Biochemist: Which surface of the phage gp6-like head-tail connector protein does this 63-residue minibinder cover?

The target sequence: MLFTLTPVDLVEGYGEGILSLADAKAHLRVDADYFDDDDLIRLLRDAAIDAVEKYANVRLDFTEGMQARFEGFGHGMRMGVGPEATVAVTSISYVDSAGEVASVDAGGWRLDVLGRVIPAVGASWPSTYGPVTVTFNAGYTDANRPPALVQAARFMLAHLYAQREAVLVGTISGELPYGFRFHCDRYRMPVI

The starting binder: SHRYMMLKDKNGRLIVIVFVFDDDDDNDIDHIYLFVFEVDPDDDFEVEIDVDDDGTPTVRIHQ

Structure prediction before any mutation:
């Protein structure tokens, strides 16, 4: 049985724009002037946001320079991170026949109606020894972020915070709280 | 693929969160585990995180 374990890549301040510490504390019924749990609450808020993003396969705040890696050029590469309408490919790199990293010329790709990256009209992909890396932008903005997704993060935050008094060698199974999947499912992107 | 987050807070607590994903769906989270340890704020430490075949994490602190 194979597994991998990777760190969540925490971006300082990212979660604050989605669910502020003040709003998180208000949801938890923690007094605004009680600071002892601020670091814990920030971490749990960021964990809740990551859970929503991974489950729904979306970026909750607009992010530039995201990367998707492929074994080679395929029959339409999908970024797999949404919302799909926000996805914009900015560059594509690959390993050429000489073994060097190269870039597809600007204008050498387009997006099809399913959001897959395909060659520009009349073009074909270059030869590659792989991998192919697509750099792109994606994510909701403050103007269009669904409130349901933020609410799912609040439910997860409250769930984790309620369990905060577990002592060393935590034994608490963190099943997803009721309603988490329900709030996410309308906005969930298919996994590529 | 399983994921983790960790933070040492200003109160000397080390907080570790482990996300355990469904074997068949890398985007479906089975469980999220929270571990809280007290650590000596003056000492360095290493954190060892493992997930067994059943998806149960263990977290060990080495100081």

Structural biologist: It covers the target's N-terminal strand, a largely hydrophobic helical face including L43, A47, A51 and L160, and the loop from V167 to L176. The binder's first strand pairs with the target's, its second lies across the helices, and its third follows the loop. Every structure and outcome here is computed, and none is measured.

Biochemist: Take D to N at position 23, in a binder loop that grazes the target's M1.

Structural biologist: The variant ranks lower than the start. Asparagine brushes the target's M1 and F3, while hydrogen bonds from the binder's K10 and N27 disappear. The local contacts offer no clear explanation.

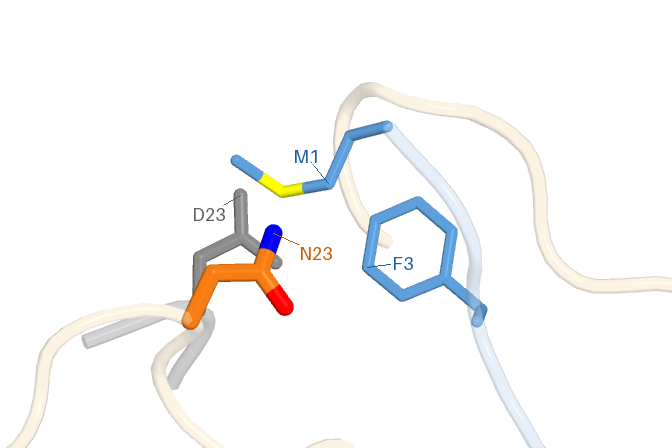
D to N at position 23 near the target's M1 and F3, with the old side chain gray, the new one orange and target residues blue. Each close-up shows one of several predicted models, with close polar atoms joined by dashes; some don't hold up in repeat predictions, and the text doesn't count them.

Biochemist: What about I to V at position 32? This third-strand isoleucine touches the target's M156, L160 and L176 and pairs its backbone with G174.

Structural biologist: Predicted affinity increases, making this the incumbent. Valine keeps only L160, but the binder's F19 now reaches the target's M156, I29 reaches F180, and L34 reaches Q163. Removing one carbon may let the neighbors settle closer.

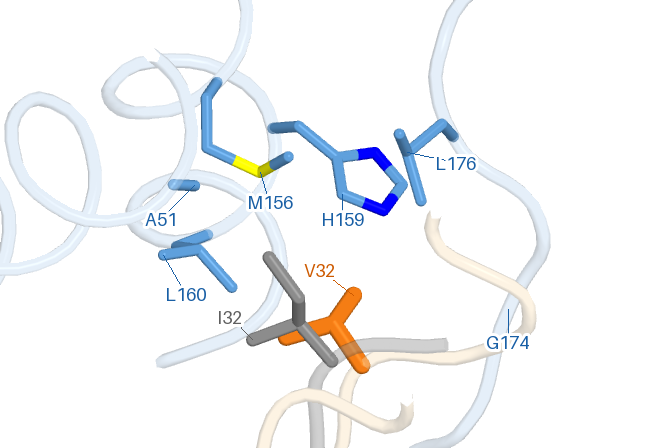
I to V at position 32, with the target's M156, L160, G174 and L176.

Biochemist: Consider D to P at position 26 with L to I at position 34. The loop aspartate hydrogen-bonds with the target's R188 and V191; the strand leucine touches Q163 and pairs with I172.

Structural biologist: Together they rank far worse. Proline has no stable target contact, and isoleucine trades the leucine's contacts for the target's L160. Proline's missing amide hydrogen or isoleucine's branching near the backbone could be responsible, but the effects cannot be separated.

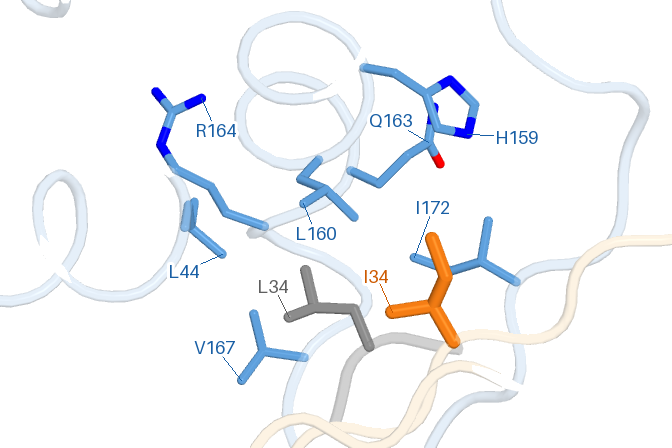
L to I at position 34, with the target's L160, Q163, R164 and I172.

Biochemist: And D to Y at position 53, a loop residue that only skims the target's F3?

Structural biologist: Predicted affinity decreases sharply. The binder adopts another pose, with no lasting target contact for the tyrosine. The aspartate's faint contact does not account for so large an effect.

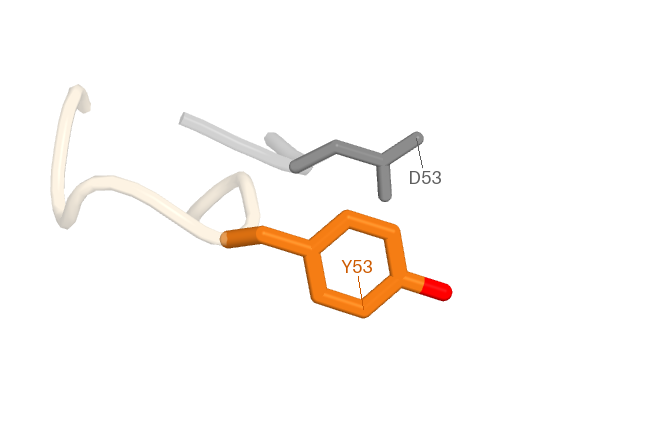
D to Y at position 53, with the old binder laid onto the new pose and no target residue close enough to draw.

Biochemist: How does V to N at position 32 fare? The valine rests against the target's L160.

Structural biologist: It ranks far lower, and the binder cannot be placed reliably. Both isoleucine and valine support a pose, so this hydrophobic patch probably disfavors a polar amide that gives up water without gaining hydrogen-bond partners.

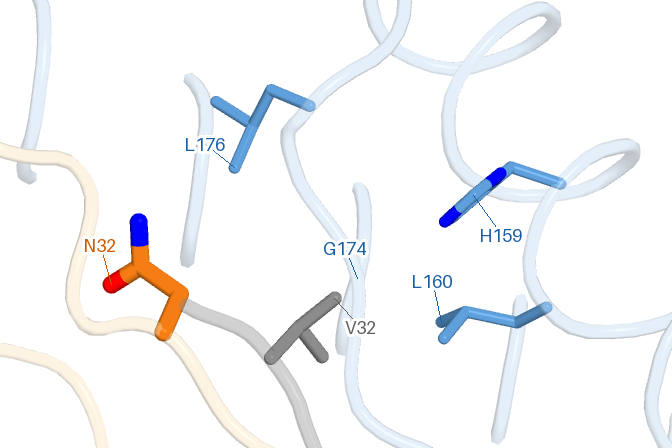
V to N at position 32, laid onto the earlier design's pose, near the target's H159, L160, G174 and L176.

Biochemist: Now H to Y at position 2 with H to A at position 31. The first histidine touches the target's F3 and L5 and pairs with T4 and T6; the second grazes S173 and G174.

Structural biologist: The pair is predicted to be beneficial and joins valine 32 in the incumbent. Tyrosine preserves its predecessor's contacts, alanine sits against the target's G174, and the binder's V32 and Y33 engage more of that loop. Tyrosine may cover the nonpolar strand better, or alanine may allow a closer approach; neither can be credited alone.

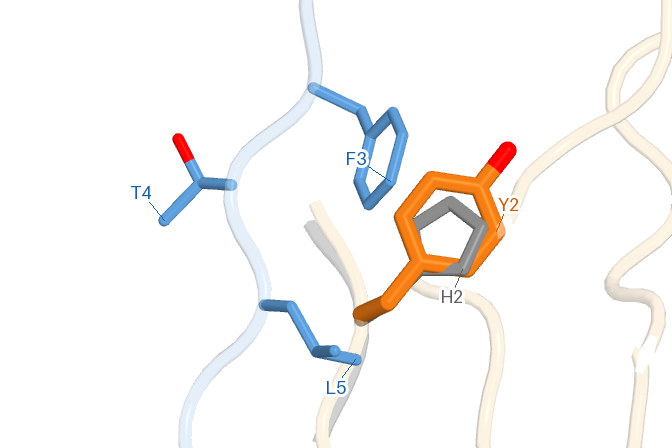
H to Y at position 2, beside the target's F3, T4 and L5.

Biochemist: What happens with M to L at position 5? This first-strand methionine lies among the target's V8, L10, L43 and A47.

Structural biologist: Predicted affinity decreases. Leucine touches the same residues, but salt bridges elsewhere to the target's D37 and R188 are lost. Perhaps the flexible, unbranched methionine fits between strand and helix with less disturbance.

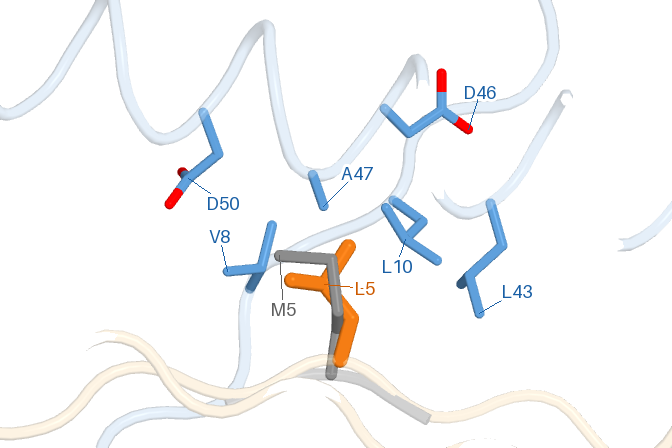
M to L at position 5, among the target's V8, L10, L43 and A47.

Biochemist: Take F to I at position 19 with V to I at position 36. The second-strand phenylalanine covers the target's A47, A51 and M156; the third-strand valine touches V167 and L168.

Structural biologist: That variant ranks much worse. Isoleucine 19 retains only A47, isoleucine 36 only V167, and backbone bonds to the target's T4 and G174 go. A broad ring plausibly fills the space above the small alanines better, though either mutation could cause the drop.

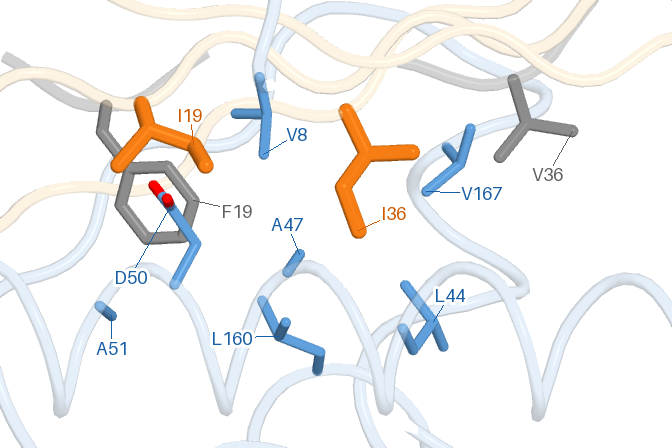
F to I at position 19 and V to I at position 36, with the target's A47, A51 and V167.

Biochemist: And V to I at position 51, where the fourth strand meets the target's M1 and F3?

Structural biologist: It is predicted to be strongly deleterious. Isoleucine keeps F3 but loses M1, and the binder's F19 leaves the target's M156. The extra carbon may disrupt a tight fit, although these changes seem modest for the penalty.

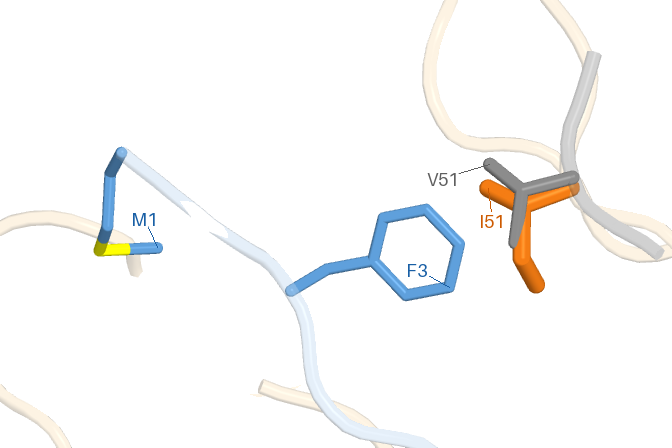
V to I at position 51, beside the target's M1 and F3.

Biochemist: What of V to I at position 16 with A to Q at position 31? The second-strand valine has no persistent target contact, and the alanine touches G174.

Structural biologist: Predicted affinity decreases greatly. Position 16 still stays clear of the target and glutamine still meets G174, but the third strand loses contacts with the target's L160, L168 and I172. Glutamine might push the loop away, or isoleucine might disturb the binder's own fold.

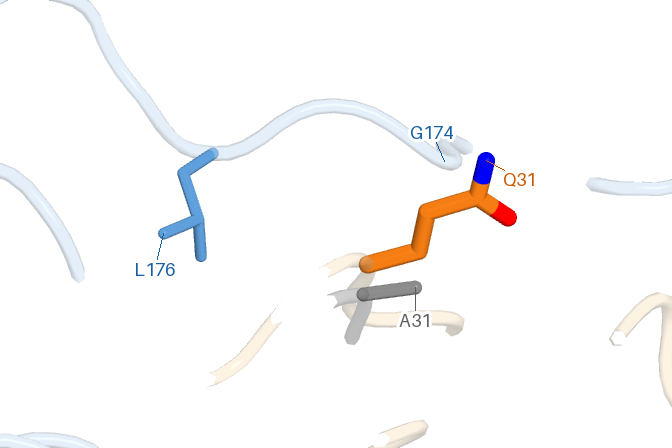
A to Q at position 31, near the target's G174 and L176.

Biochemist: Consider D to E at position 52, a fourth-strand residue just brushing the target's M1.

Structural biologist: This is predicted to be neutral, so the incumbent stays. Glutamate keeps the charge and the same glancing contact, suggesting that length matters little here.

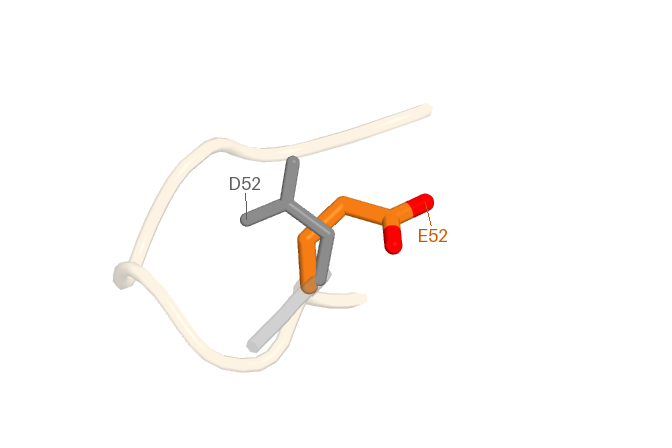
D to E at position 52, with no target residue near enough to draw.

Biochemist: How about D to Y at position 28? This loop aspartate forms a salt bridge with the target's R181.

Structural biologist: It ranks about level and is not carried forward. Tyrosine lies against the target's Y55 and R181 and hydrogen-bonds to the arginine, which probably offsets the lost charge pairing.

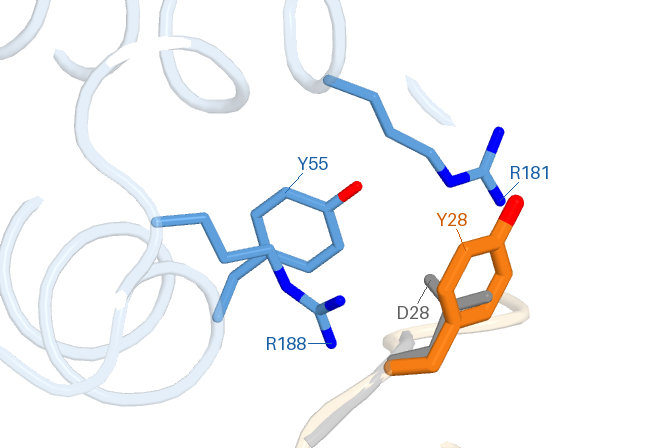
D to Y at position 28, with the target's Y55, R181 and R188.

Biochemist: And I to A at position 29? That loop isoleucine nestles among the target's A51, Y55, L176 and F180, with its backbone bonded to R181.

Structural biologist: The variant ranks far worse, and no dependable binding arrangement emerges. Isoleucine likely anchors the loop in a hydrophobic pocket that a methyl group cannot fill.

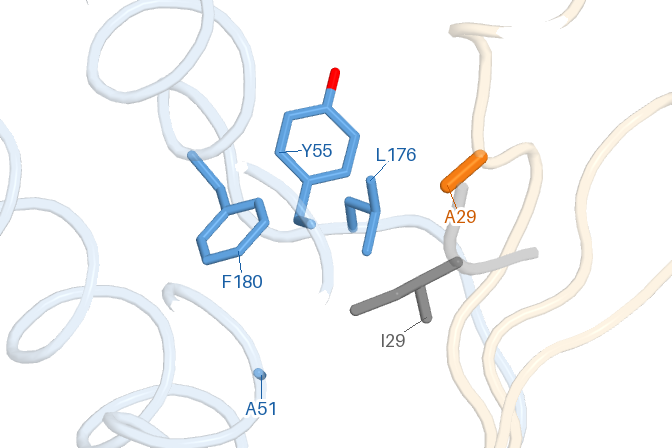
I to A at position 29, among the target's A51, Y55, L176 and F180.

Biochemist: Take I to V at position 49 with T to K at position 56. The fourth-strand isoleucine touches the target's L5, and the fifth-strand threonine skims I172.

Structural biologist: Predicted affinity is essentially unchanged, and neither is kept. Valine still reaches L5, while lysine makes no sustained target contact. Both sites may be tolerant, though opposing effects could cancel.

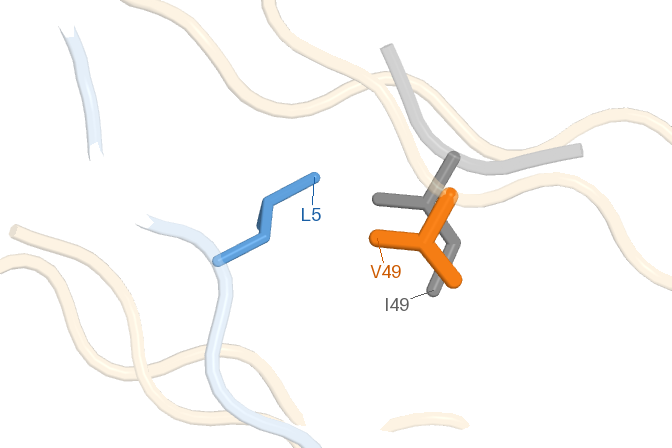
I to V at position 49, beside the target's L5.

Biochemist: What about L to G at position 7? This first-strand leucine leans on the target's D39 and L43.

Structural biologist: It ranks higher and is added to the incumbent. Glycine only grazes L43, and the salt bridge to the target's D37 goes. However, the binder's R3 gains the target's T6, M5 gains D46, and K10 hydrogen-bonds to Y34. Less bulk or more backbone freedom may let the strand reseat itself.

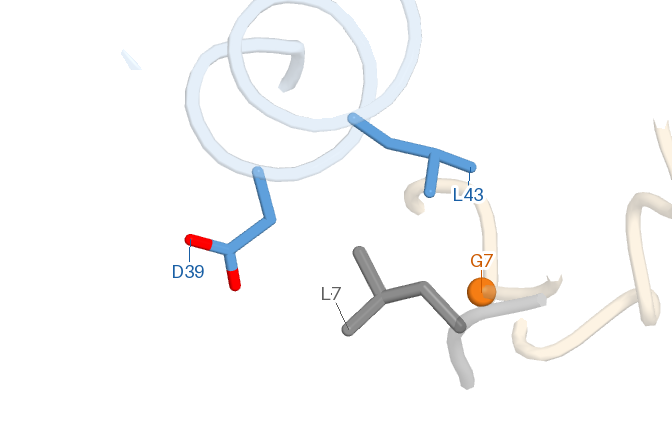
L to G at position 7, near the target's D39 and L43.

Biochemist: Now L to R at position 34, where leucine currently contacts the target's L160 and R164.

Structural biologist: The mutation is predicted to be deleterious. Arginine touches the target's Q163 and hydrogen-bonds to the backbones of L160 and T171, but hydrophobic contacts elsewhere with L43, L176 and V191 vanish. The new bonds apparently do not repay placing a long, charged side chain on this patch.

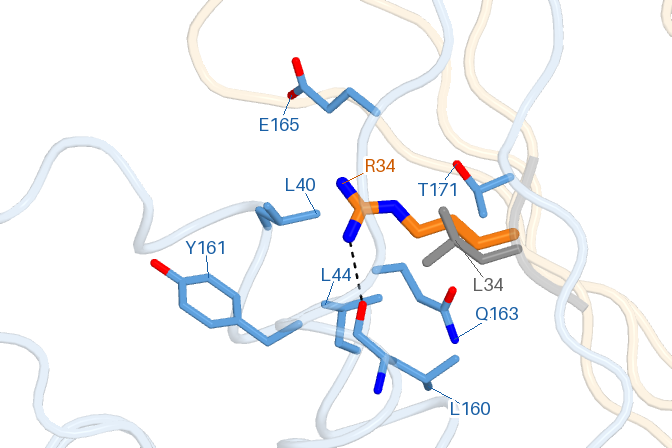
L to R at position 34, with the target's L160, Q163 and T171.

Biochemist: And D to E at position 52 on the present incumbent, where aspartate still grazes the target's M1?

Structural biologist: Again it ranks about the same and is not kept. Glutamate makes the same marginal contact, as expected at the interface's edge.

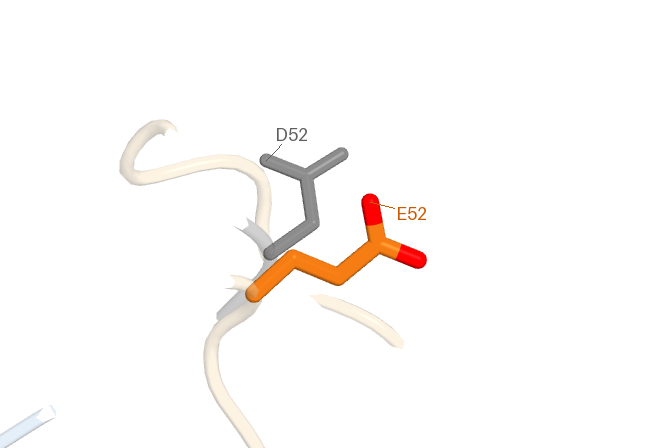
D to E at position 52 in the glycine 7 design, with no target residue within drawing range.

Biochemist: Which design comes out best overall?

Structural biologist: The one combining H to Y at position 2, L to G at position 7, H to A at position 31 and I to V at position 32. It ranks far higher than the start, and its interface is predicted with confidence.

Its sequence: SYRYMMGKDKNGRLIVIVFVFDDDDDNDIDAVYLFVFEVDPDDDFEVEIDVDDDGTPTVRIHQ

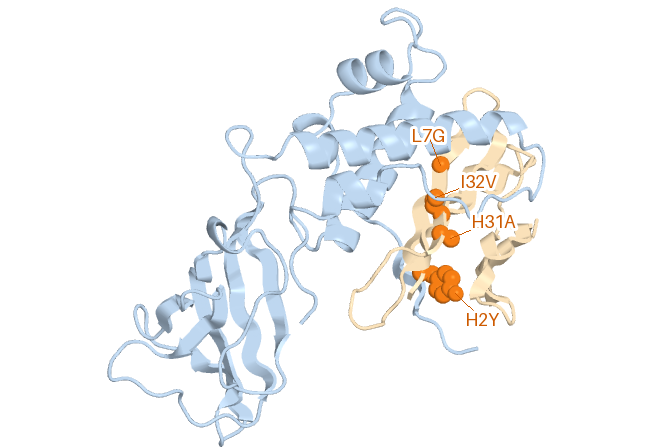
The final complex, with the target pale blue, the binder pale orange and side chains differing from the start as orange spheres.

Biochemist: So what does this target want from a binder?

Structural biologist: The predictions favor strand pairing backed by well-fitted hydrophobic side chains. The binder's Y2 and Y4 pair with the target's N-terminal strand, while I15, I17 and F19 cover its helices. Binder position 29 needs hydrophobic bulk and position 32 a compact nonpolar group. Methionine is preferred at 5, glycine at 7, leucine at 34 and valine at 51. The ring at 19 and alanine at 31 look suitable, on evidence from paired mutations only. Beside the target's R181, binder position 28 accepts aspartate or tyrosine.

The predictions argue against hollowing out position 29, putting asparagine at 32 or arginine at 34, and replacing aspartate with asparagine at 23 or tyrosine at 53. Even conservative swaps can be costly, and a smaller side chain can help where its neighbors then fit better.